The target is prefoldin subunit 1 from Eumetazoa, part of a chaperone that passes unfolded proteins to a chaperonin. Its site combines helical surfaces, including His43, Ile46, Thr47, Leu80 and Lys83, with strands carrying Tyr61, Ser63 and Phe68.

Target sequence: MSSTVDLELKKAFQELQVQVIETRGRVRQMDQQMDTLKRSCQHSRITLGQLKEMPEQTPLYESIGRMFVRRDKQSIHQLLEDKIATNEDKCKQLSQSKTYNESKVKESENNLRELINSKKLHQ

Starting binder, a 69-residue helical miniprotein: SSAEEVLEAAIEVLREFLRENGLSDEEIDRQERLIRRFARENPGIAAFFKGLSPRKIALRLFIAVNLAE

The two are predicted to dock like this:
């Protein structure tokens, strides 16, 4: 070992590297989930805008598996409004979780910087 | 006109409509793939759209496949 004094610093650096890799993976997954939810909201809003222009008795359909099921305009409108609200709430929760994970890494980086400074003072 | 001609006209109109609504080429391609898959799985679907304009067919197909998501 080139220095036994540096073992604490080496362990702290290795722990930070692991944490950064793990956090990057979680943030990437959160971004992918948010993108999927945003696309779903975009599609729902397009549909809602077009529903306004349709006669009330317009025959509309939903694809469920291999079935083509008739839905009335009012029930589709309610479904899409509920879906947008749910998806926007999920996106908000994911965004908050992403911010927490990023700040946790920043906190660990600061702790490592403090450890380095502490060792400089005792040299 | 044949069911295939009707589907192709509707897809052309749908792609233009989605582009006007700000969807990326990638997302427009994804929507086209979903609709073509749905049409293959439901060969009798043309009967539901008889007499409708390509724009009306495009919108109804878009709604049908996206309510399932």
């Amino acid at each position: 070992m080139s220095s036994t004094v540096d073992l604490e610093l080496k362990k702290a650096f290795q722990e930070l590297q692991v944490q950064v890799i793990e956090t990057r993976g979680r943030v990437r997954q959160m971004d992918q989930q948010m993108d999927t939810l945003k696309r779903s909201c975009q599609h729902s809003r397009i549909t809602l805008g077009q529903l306004k222009e349709m006669p009330e008795q317009t025959p509309l359909y939903e694809s469920i598996g291999r079935m083509f099921v008739r839905r009335d305009k009012q029930s589709i409108h309610q479904l899409l409004e509920d879906k947008i609200a749910t998806n926007e709430d999920k996106c908000k929760q994911l965004s908050q979780s992403k911010t927490y994970n990023e700040s946790k890494v920043k906190e660990s980086e600061n702790n490592l910087r403090e450890l380095i400074n502490s060792k400089k003072l005792h040299q | 006109s044949s069911a295939e001609e009707v589907l192709e006209a509707a897809i052309e109109v749908l792609r233009e409509f989605l582009r006007e609504n700000g969807l990326s080429d990638e997302e427009i391609d994804r929507q086209e793939r979903l609709i073509r898959r749905f049409a293959r799985e439901n060969p009798g679907i043309a009967a539901f759209f008889k007499g409708l304009s390509p724009r009306k067919i495009a919108l109804r197909l878009f709604i049908a496949v996206n309510l399932a998501e």

Every structure and every change in binding described here is computed, not measured. Mutations are always in the binder, and each variant is compared with the parent sequence, the best design up to that point.

Problem. Arg55Met and Ile63Met both change the binder's fourth helix. Arg55 grazes target Gln50, and Ile63 rests against target Thr47. How does the variant fare?

Solution. The pair is expected to hurt badly, and no reliable bound arrangement emerges. Losing a charge or trading a branched side chain for a flexible one could be responsible.

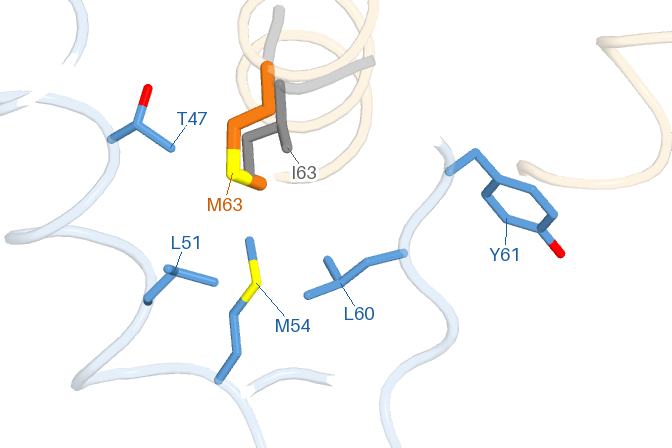
Ile63Met near target Thr47 and Leu60, with the old side chain gray, the new one orange and target residues blue. Throughout, dashed lines are the polar contacts of just the one model drawn; a bond that most other predictions lack is treated as absent in the text.

Problem. Loop residue Asn42 brushes target Arg66, while Arg60 in the fourth helix skims target Thr58, Pro59 and Leu60. What do Asn42Tyr and Arg60Ser do?

Solution. Together they are expected to hurt greatly. The binder cannot be placed with confidence, and the faint original contacts do not explain why.

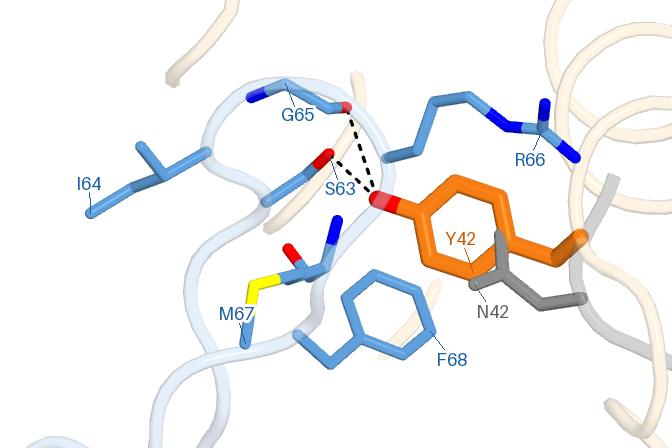
Asn42Tyr beside target Ser63, Arg66 and Phe68.

Problem. Ile63 meets target Thr47. Its neighbor Ala64 touches target Glu62 and Phe68 and forms a backbone-to-backbone hydrogen bond with target Ser63. What follows from Ile63Leu and Ala64Ile?

Solution. Predicted binding stays about level. Leu63 keeps target Thr47 and adds Leu60 and Ile76, while Ile64 exchanges the alanine's contacts for target Tyr61. Binder Leu67 loses target Glu62 and Ile76, so gains and losses may cancel.

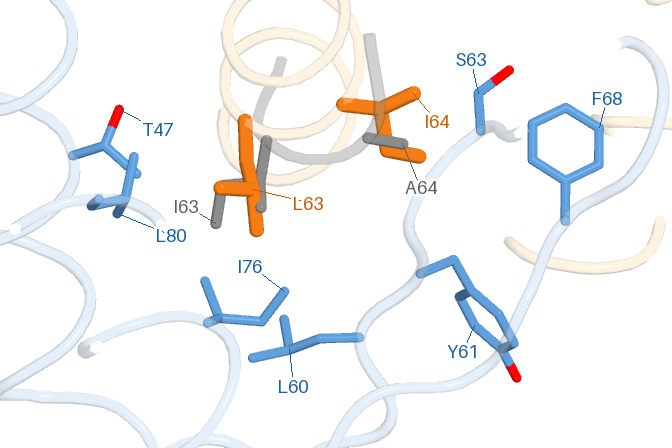
Ile63Leu and Ala64Ile among target Thr47, Leu60, Tyr61 and Ile76.

Problem. In the fourth helix, Phe62 lies against target His43 and Ile46. Asn66 touches and hydrogen-bonds to target His43, with a backbone hydrogen bond to target Lys83. What is the effect of Phe62Tyr and Asn66Asp?

Solution. This pair is expected to help, and the variant becomes the parent sequence. Tyr62 keeps the ring's contacts and adds a backbone hydrogen bond with target His43. Asp66 touches target His43, Ser44 and Leu80, hydrogen-bonds to Ser44 and Thr47, and adds a salt bridge to the backbone bond with Lys83. A carboxylate plausibly suits these hydroxyls and the positive lysine, though neither mutation can be credited alone. Elsewhere, binder Asn42 gains target Ser63 and Phe68, while binder Glu27 loses its bonds to target Arg39 and His43.

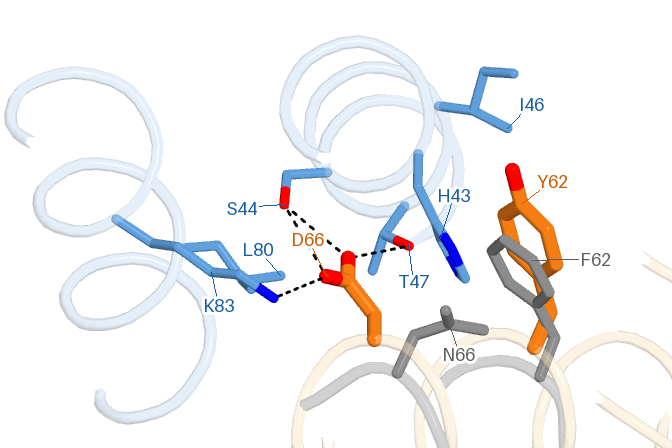
Asn66Asp and Phe62Tyr with target His43, Ser44, Thr47 and Lys83.

Problem. Phe38, in the second helix, leans on target Ser63, and Arg60 still only skims the target's Thr58 to Leu60 loop. How do Phe38Val and Arg60Gln compare?

Solution. Little change is expected. Val38 hardly reaches target Ser63 and Phe68, but Gln60 touches target Leu60 and hydrogen-bonds to the backbone of Pro59 and Tyr61. The amide's bonds may offset the lost ring.

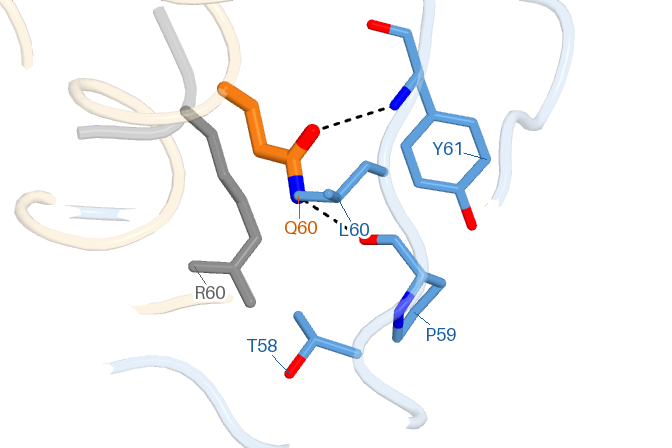
Arg60Gln beside target Pro59, Leu60 and Tyr61.

Problem. Asn21, in the first helix, touches target Ile46. Leu67, in the fourth, nestles against target Glu62, Ile76 and Leu80. What happens with Asn21Gln and Leu67Lys?

Solution. They are expected to hurt severely, leaving no trustworthy model of the complex. Placing a charge in a largely hydrophobic patch is a likely cause, although Gln21 may contribute.

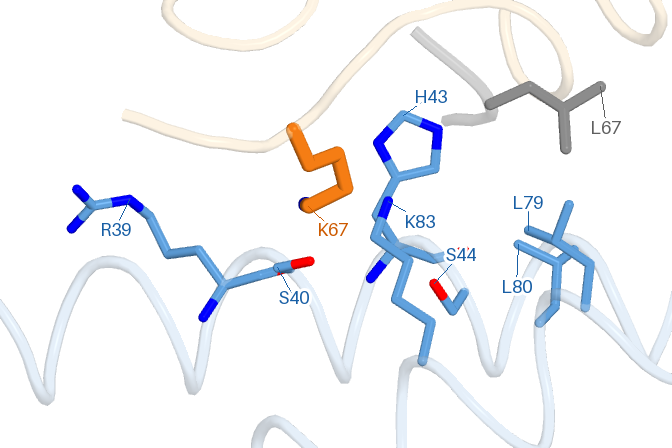
Leu67Lys, overlaid on the parent's pose, near target Leu79, Leu80 and Lys83.

Problem. Leu23, in the loop after the first helix, contacts target Gln42. What does Leu23Trp do?

Solution. On its own, it is expected to hurt a great deal. The binder's position becomes uncertain, perhaps because the bulky indole crowds the target helix or distorts the binder's loop.

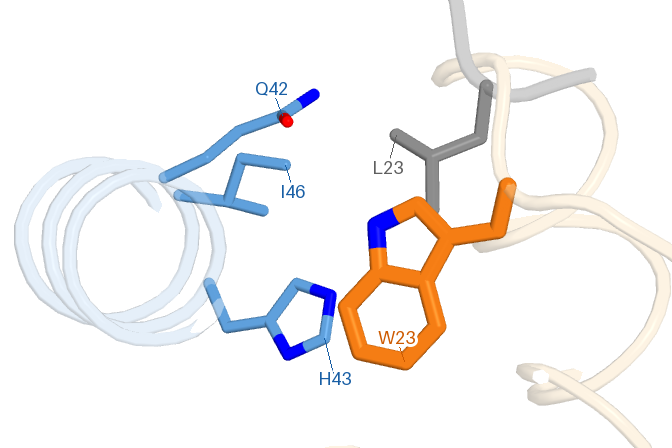
Leu23Trp near target Gln42, His43 and Ile46.

Problem. Leu52, in the loop before the fourth helix, has no lasting contact with the target. What comes of Leu52Phe?

Solution. The mutation is expected to help, and it joins the parent sequence. Phe52 itself only grazes target Tyr61, but binder Phe49 and Arg60 now rest against that tyrosine, and binder Phe38 regains target Phe68. The benefit may be indirect, with the larger ring settling its neighbors against the target's strands.

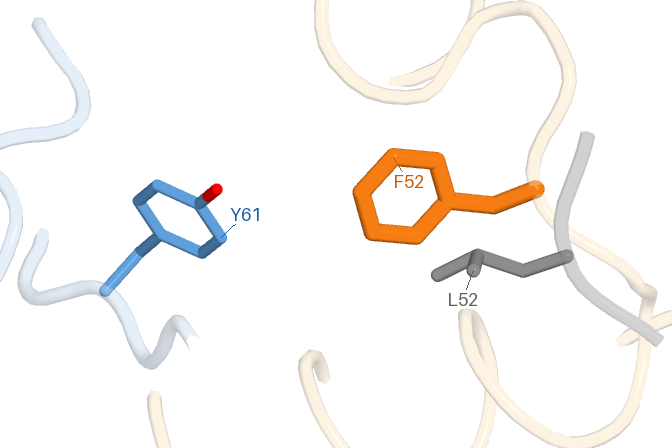
Leu52Phe next to target Tyr61.

Problem. Glu27, in the second helix, brushes target Gln42. Arg60 now lies against target Tyr61 and hydrogen-bonds to the backbone of target Pro59. What do Glu27Asp and Arg60Asn bring?

Solution. Shortening both side chains is expected to hurt considerably. Asp27 only skims target Arg39 and Gln42. Asn60 bonds to the backbone of target Pro59 and Tyr61 but no longer packs against the tyrosine, and binder Asn42 loses target Ser63 and Phe68. Weaker contact along the strands may be the cost.

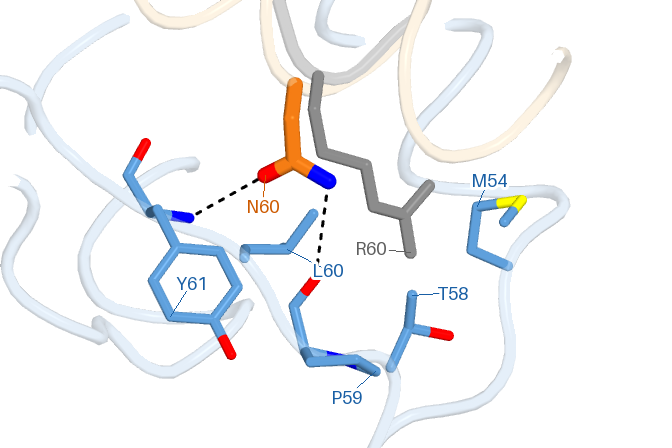
Arg60Asn beside target Pro59 and Tyr61.

Problem. Asp66 touches target His43 and Leu80, hydrogen-bonds to Ser44 and Thr47, and pairs with Lys83. How does Asp66Glu, with the same charge, fare?

Solution. One extra methylene is expected to hurt sharply. Glu66 keeps most contacts, including the salt bridge, but loses the hydrogen bond to target Thr47. Binder Arg60 also leaves target Tyr61. Charge alone seems insufficient, and the shorter reach of aspartate probably fits better.

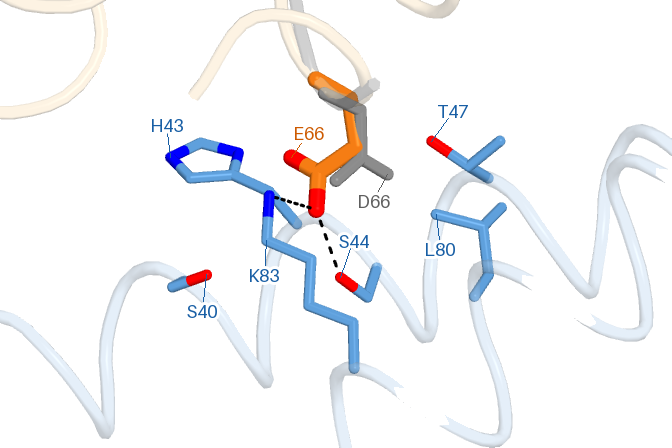
Asp66Glu among target Ser44, Thr47 and Lys83.

Problem. Tyr62 rests on target His43 and Ile46, while Asp66 links target Ser44, Thr47 and Lys83. What results from Tyr62Phe and Asp66Thr?

Solution. This variant is expected to hurt binding substantially. Phe62 keeps the packing but lacks the backbone hydrogen bond with target His43, and Thr66 touches only that histidine. Losing the aspartate's polar network is the likelier cause, though the mutations are not separated.

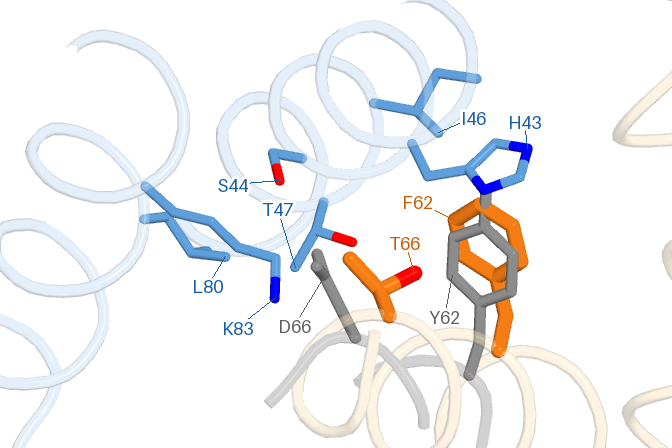
Asp66Thr and Tyr62Phe with target His43, Ser44, Thr47 and Lys83.

Problem. Lys56, in the fourth helix, makes no steady contact, while Arg60 engages target Pro59 and Tyr61. What about Lys56Val with Arg60Asn?

Solution. The combination is expected to make little difference. Val56 settles against target Thr58 and Pro59, and binder Phe52 also reaches that proline. Asn60 again trades tyrosine packing for backbone bonding. New nonpolar contact with the target loop may compensate for the missing arginine.

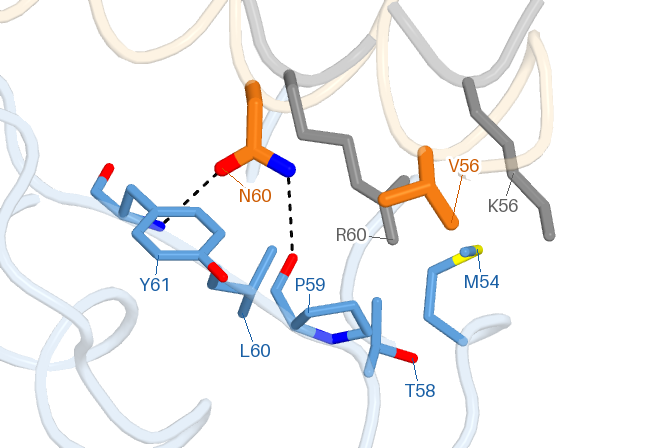
Arg60Asn and Lys56Val along target Thr58, Pro59 and Tyr61.

Problem. Asn42 hydrogen-bonds to target Ser63 and touches target Phe68. What does Asn42Tyr do alone?

Solution. It is expected to hurt. Tyr42 retains both interactions, adds contact with target Ser63, Gly65 and Arg66, and bonds to the Gly65 backbone. These richer contacts do not explain the decline; the binder's loop may simply accommodate asparagine better.

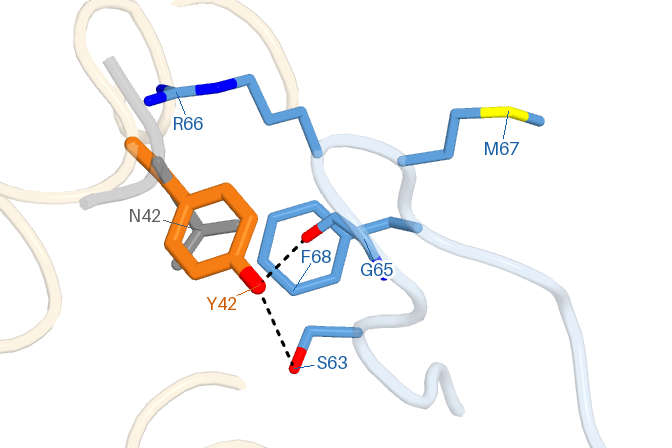
Asn42Tyr with target Ser63, Gly65, Arg66 and Phe68.

Problem. Phe49, in the third helix, and Arg60 both lie against target Tyr61, and Arg60 also bonds to target Pro59. How do Phe49Gln and Arg60Pro affect binding?

Solution. They are expected to hurt heavily. Gln49 makes no lasting contact, and Pro60 touches target Met54 and Leu60 instead. Both positions thus abandon the tyrosine, and proline, which cannot donate a backbone hydrogen bond, may also strain the helix.

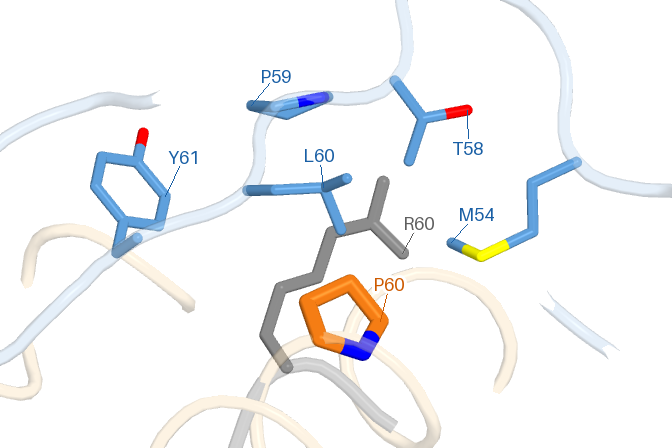
Arg60Pro near target Met54, Leu60 and Tyr61.

Problem. With Arg60 against target Tyr61 and bonded to target Pro59, what does Arg60Asn do by itself?

Solution. Unaccompanied, it is expected to hurt greatly. Asn60 bonds only to the target Tyr61 backbone. Binder Asn42 loses target Ser63 and Phe68, and binder Leu67 loses target Ile76. Arginine's long side chain probably helps seat this parent, which suggests that Val56 was compensating in the earlier variant.

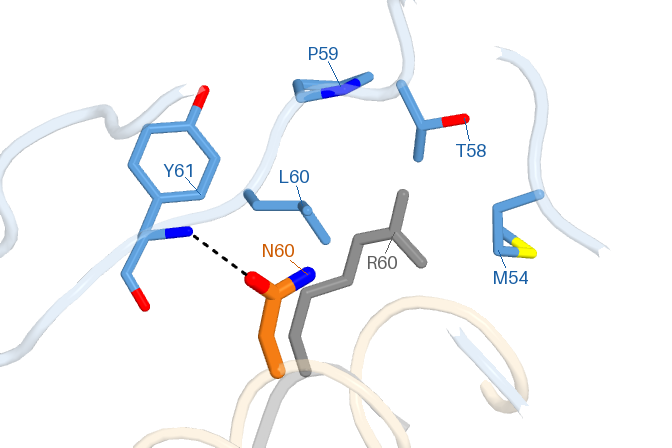
Arg60Asn alone, beside target Pro59 and Tyr61.

Problem. Leu18 sits in the first helix without a steady target contact. What is the effect of Leu18Arg?

Solution. The mutation is expected to hurt badly, and no dependable complex is found. Interface contacts offer no explanation, but a charge here may disrupt the binder's own hydrophobic packing.

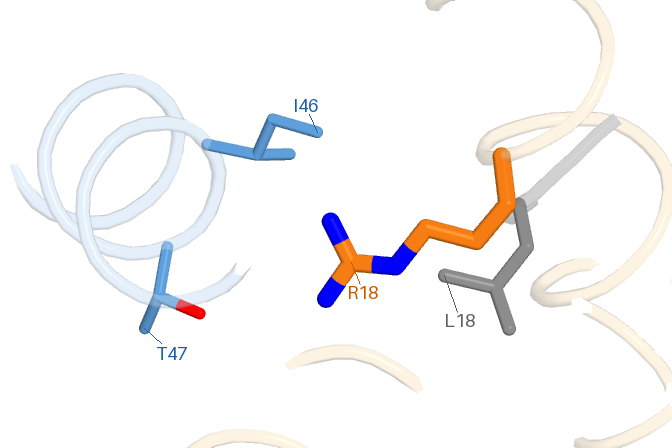
Leu18Arg near target Ile46 and Thr47.

Problem. Gln31, in the second helix, grazes target His43, and Arg60 holds target Pro59 and Tyr61. What follows from Gln31Ile and Arg60Asn?

Solution. Once combined, they are expected to hurt markedly. Ile31 has no stable contact. Asn60 touches target Leu60 and bonds to the backbone of Pro59 and Tyr61, while binder Asn42 loses its bond to target Ser63. Ile31 apparently fails to make up for the arginine.

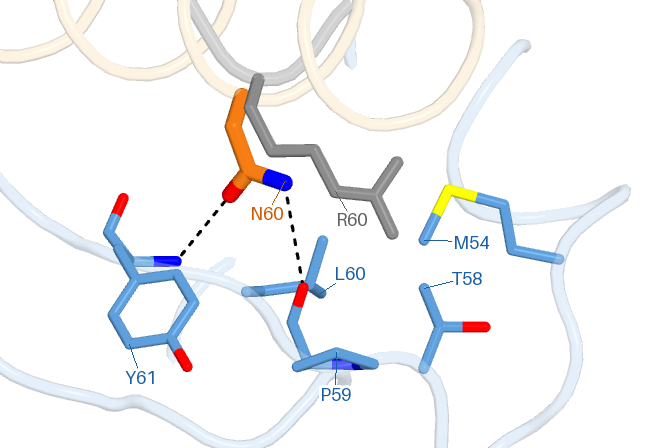
Arg60Asn with target Pro59, Leu60 and Tyr61.

Problem. In the second helix, Arg30 touches the like-charged target Arg39, and Phe38 lies against target Ser63 and Phe68. What do Arg30Phe and Phe38Asn do?

Solution. The pair is expected to hurt considerably. Phe30 keeps contact with target Arg39 without the repulsion, but Asn38 loses hold of the target. A polar residue may suit position 38 less than phenylalanine or valine, although Phe30 could share the blame.

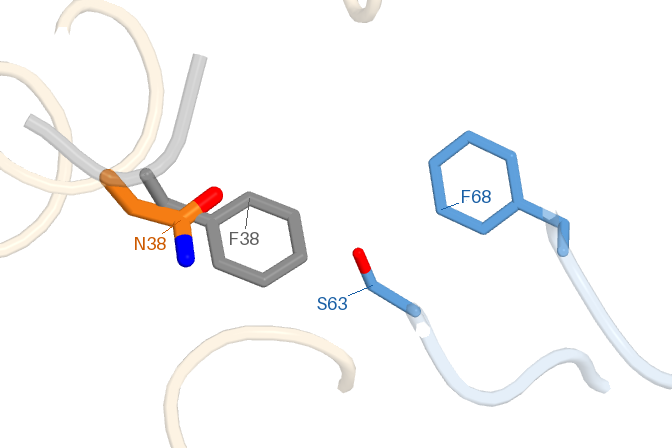
Phe38Asn near target Ser63 and Phe68.

The best design carries Leu52Phe, Phe62Tyr and Asn66Asp. Its interface is modelled confidently, and it is predicted to bind far better than the starting binder.

Final sequence: SSAEEVLEAAIEVLREFLRENGLSDEEIDRQERLIRRFARENPGIAAFFKGFSPRKIALRLYIAVDLAE

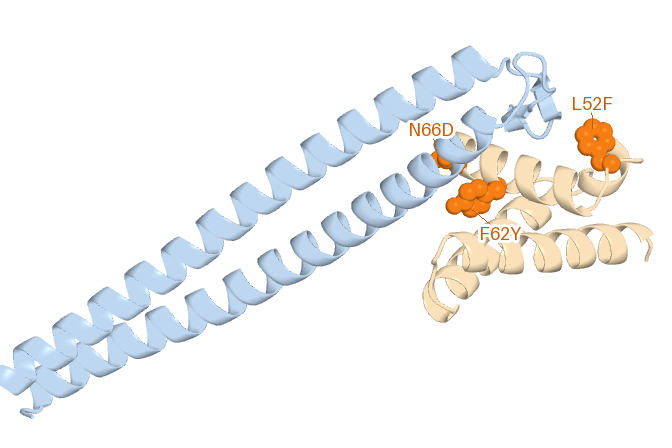
The final complex, with the target pale blue, the binder pale orange and the changed side chains as orange spheres.

Against the target's helices, the predictions favor a short carboxylate at binder position 66, reaching target Ser44, Thr47 and Lys83. Around it, they favor an aromatic ring at 62 against target His43 and Ile46, and aliphatic side chains at 63 and 67 toward target Thr47, Ile76 and Leu80.

Along the target's strands, they favor nonpolar cover for Tyr61 and Phe68, supplied by binder Phe38, Ile45, Phe48 and Phe49 and apparently supported by Phe52. Asparagine suits binder position 42, and arginine suits 60, where asparagine is tolerated only alongside Val56.

The predictions disfavor glutamate at binder position 66, tryptophan at 23, tyrosine at 42 and arginine at 18. On the weaker evidence of paired mutations, they also disfavor polar or charged replacements at 38, 49 and 67, and proline at 60.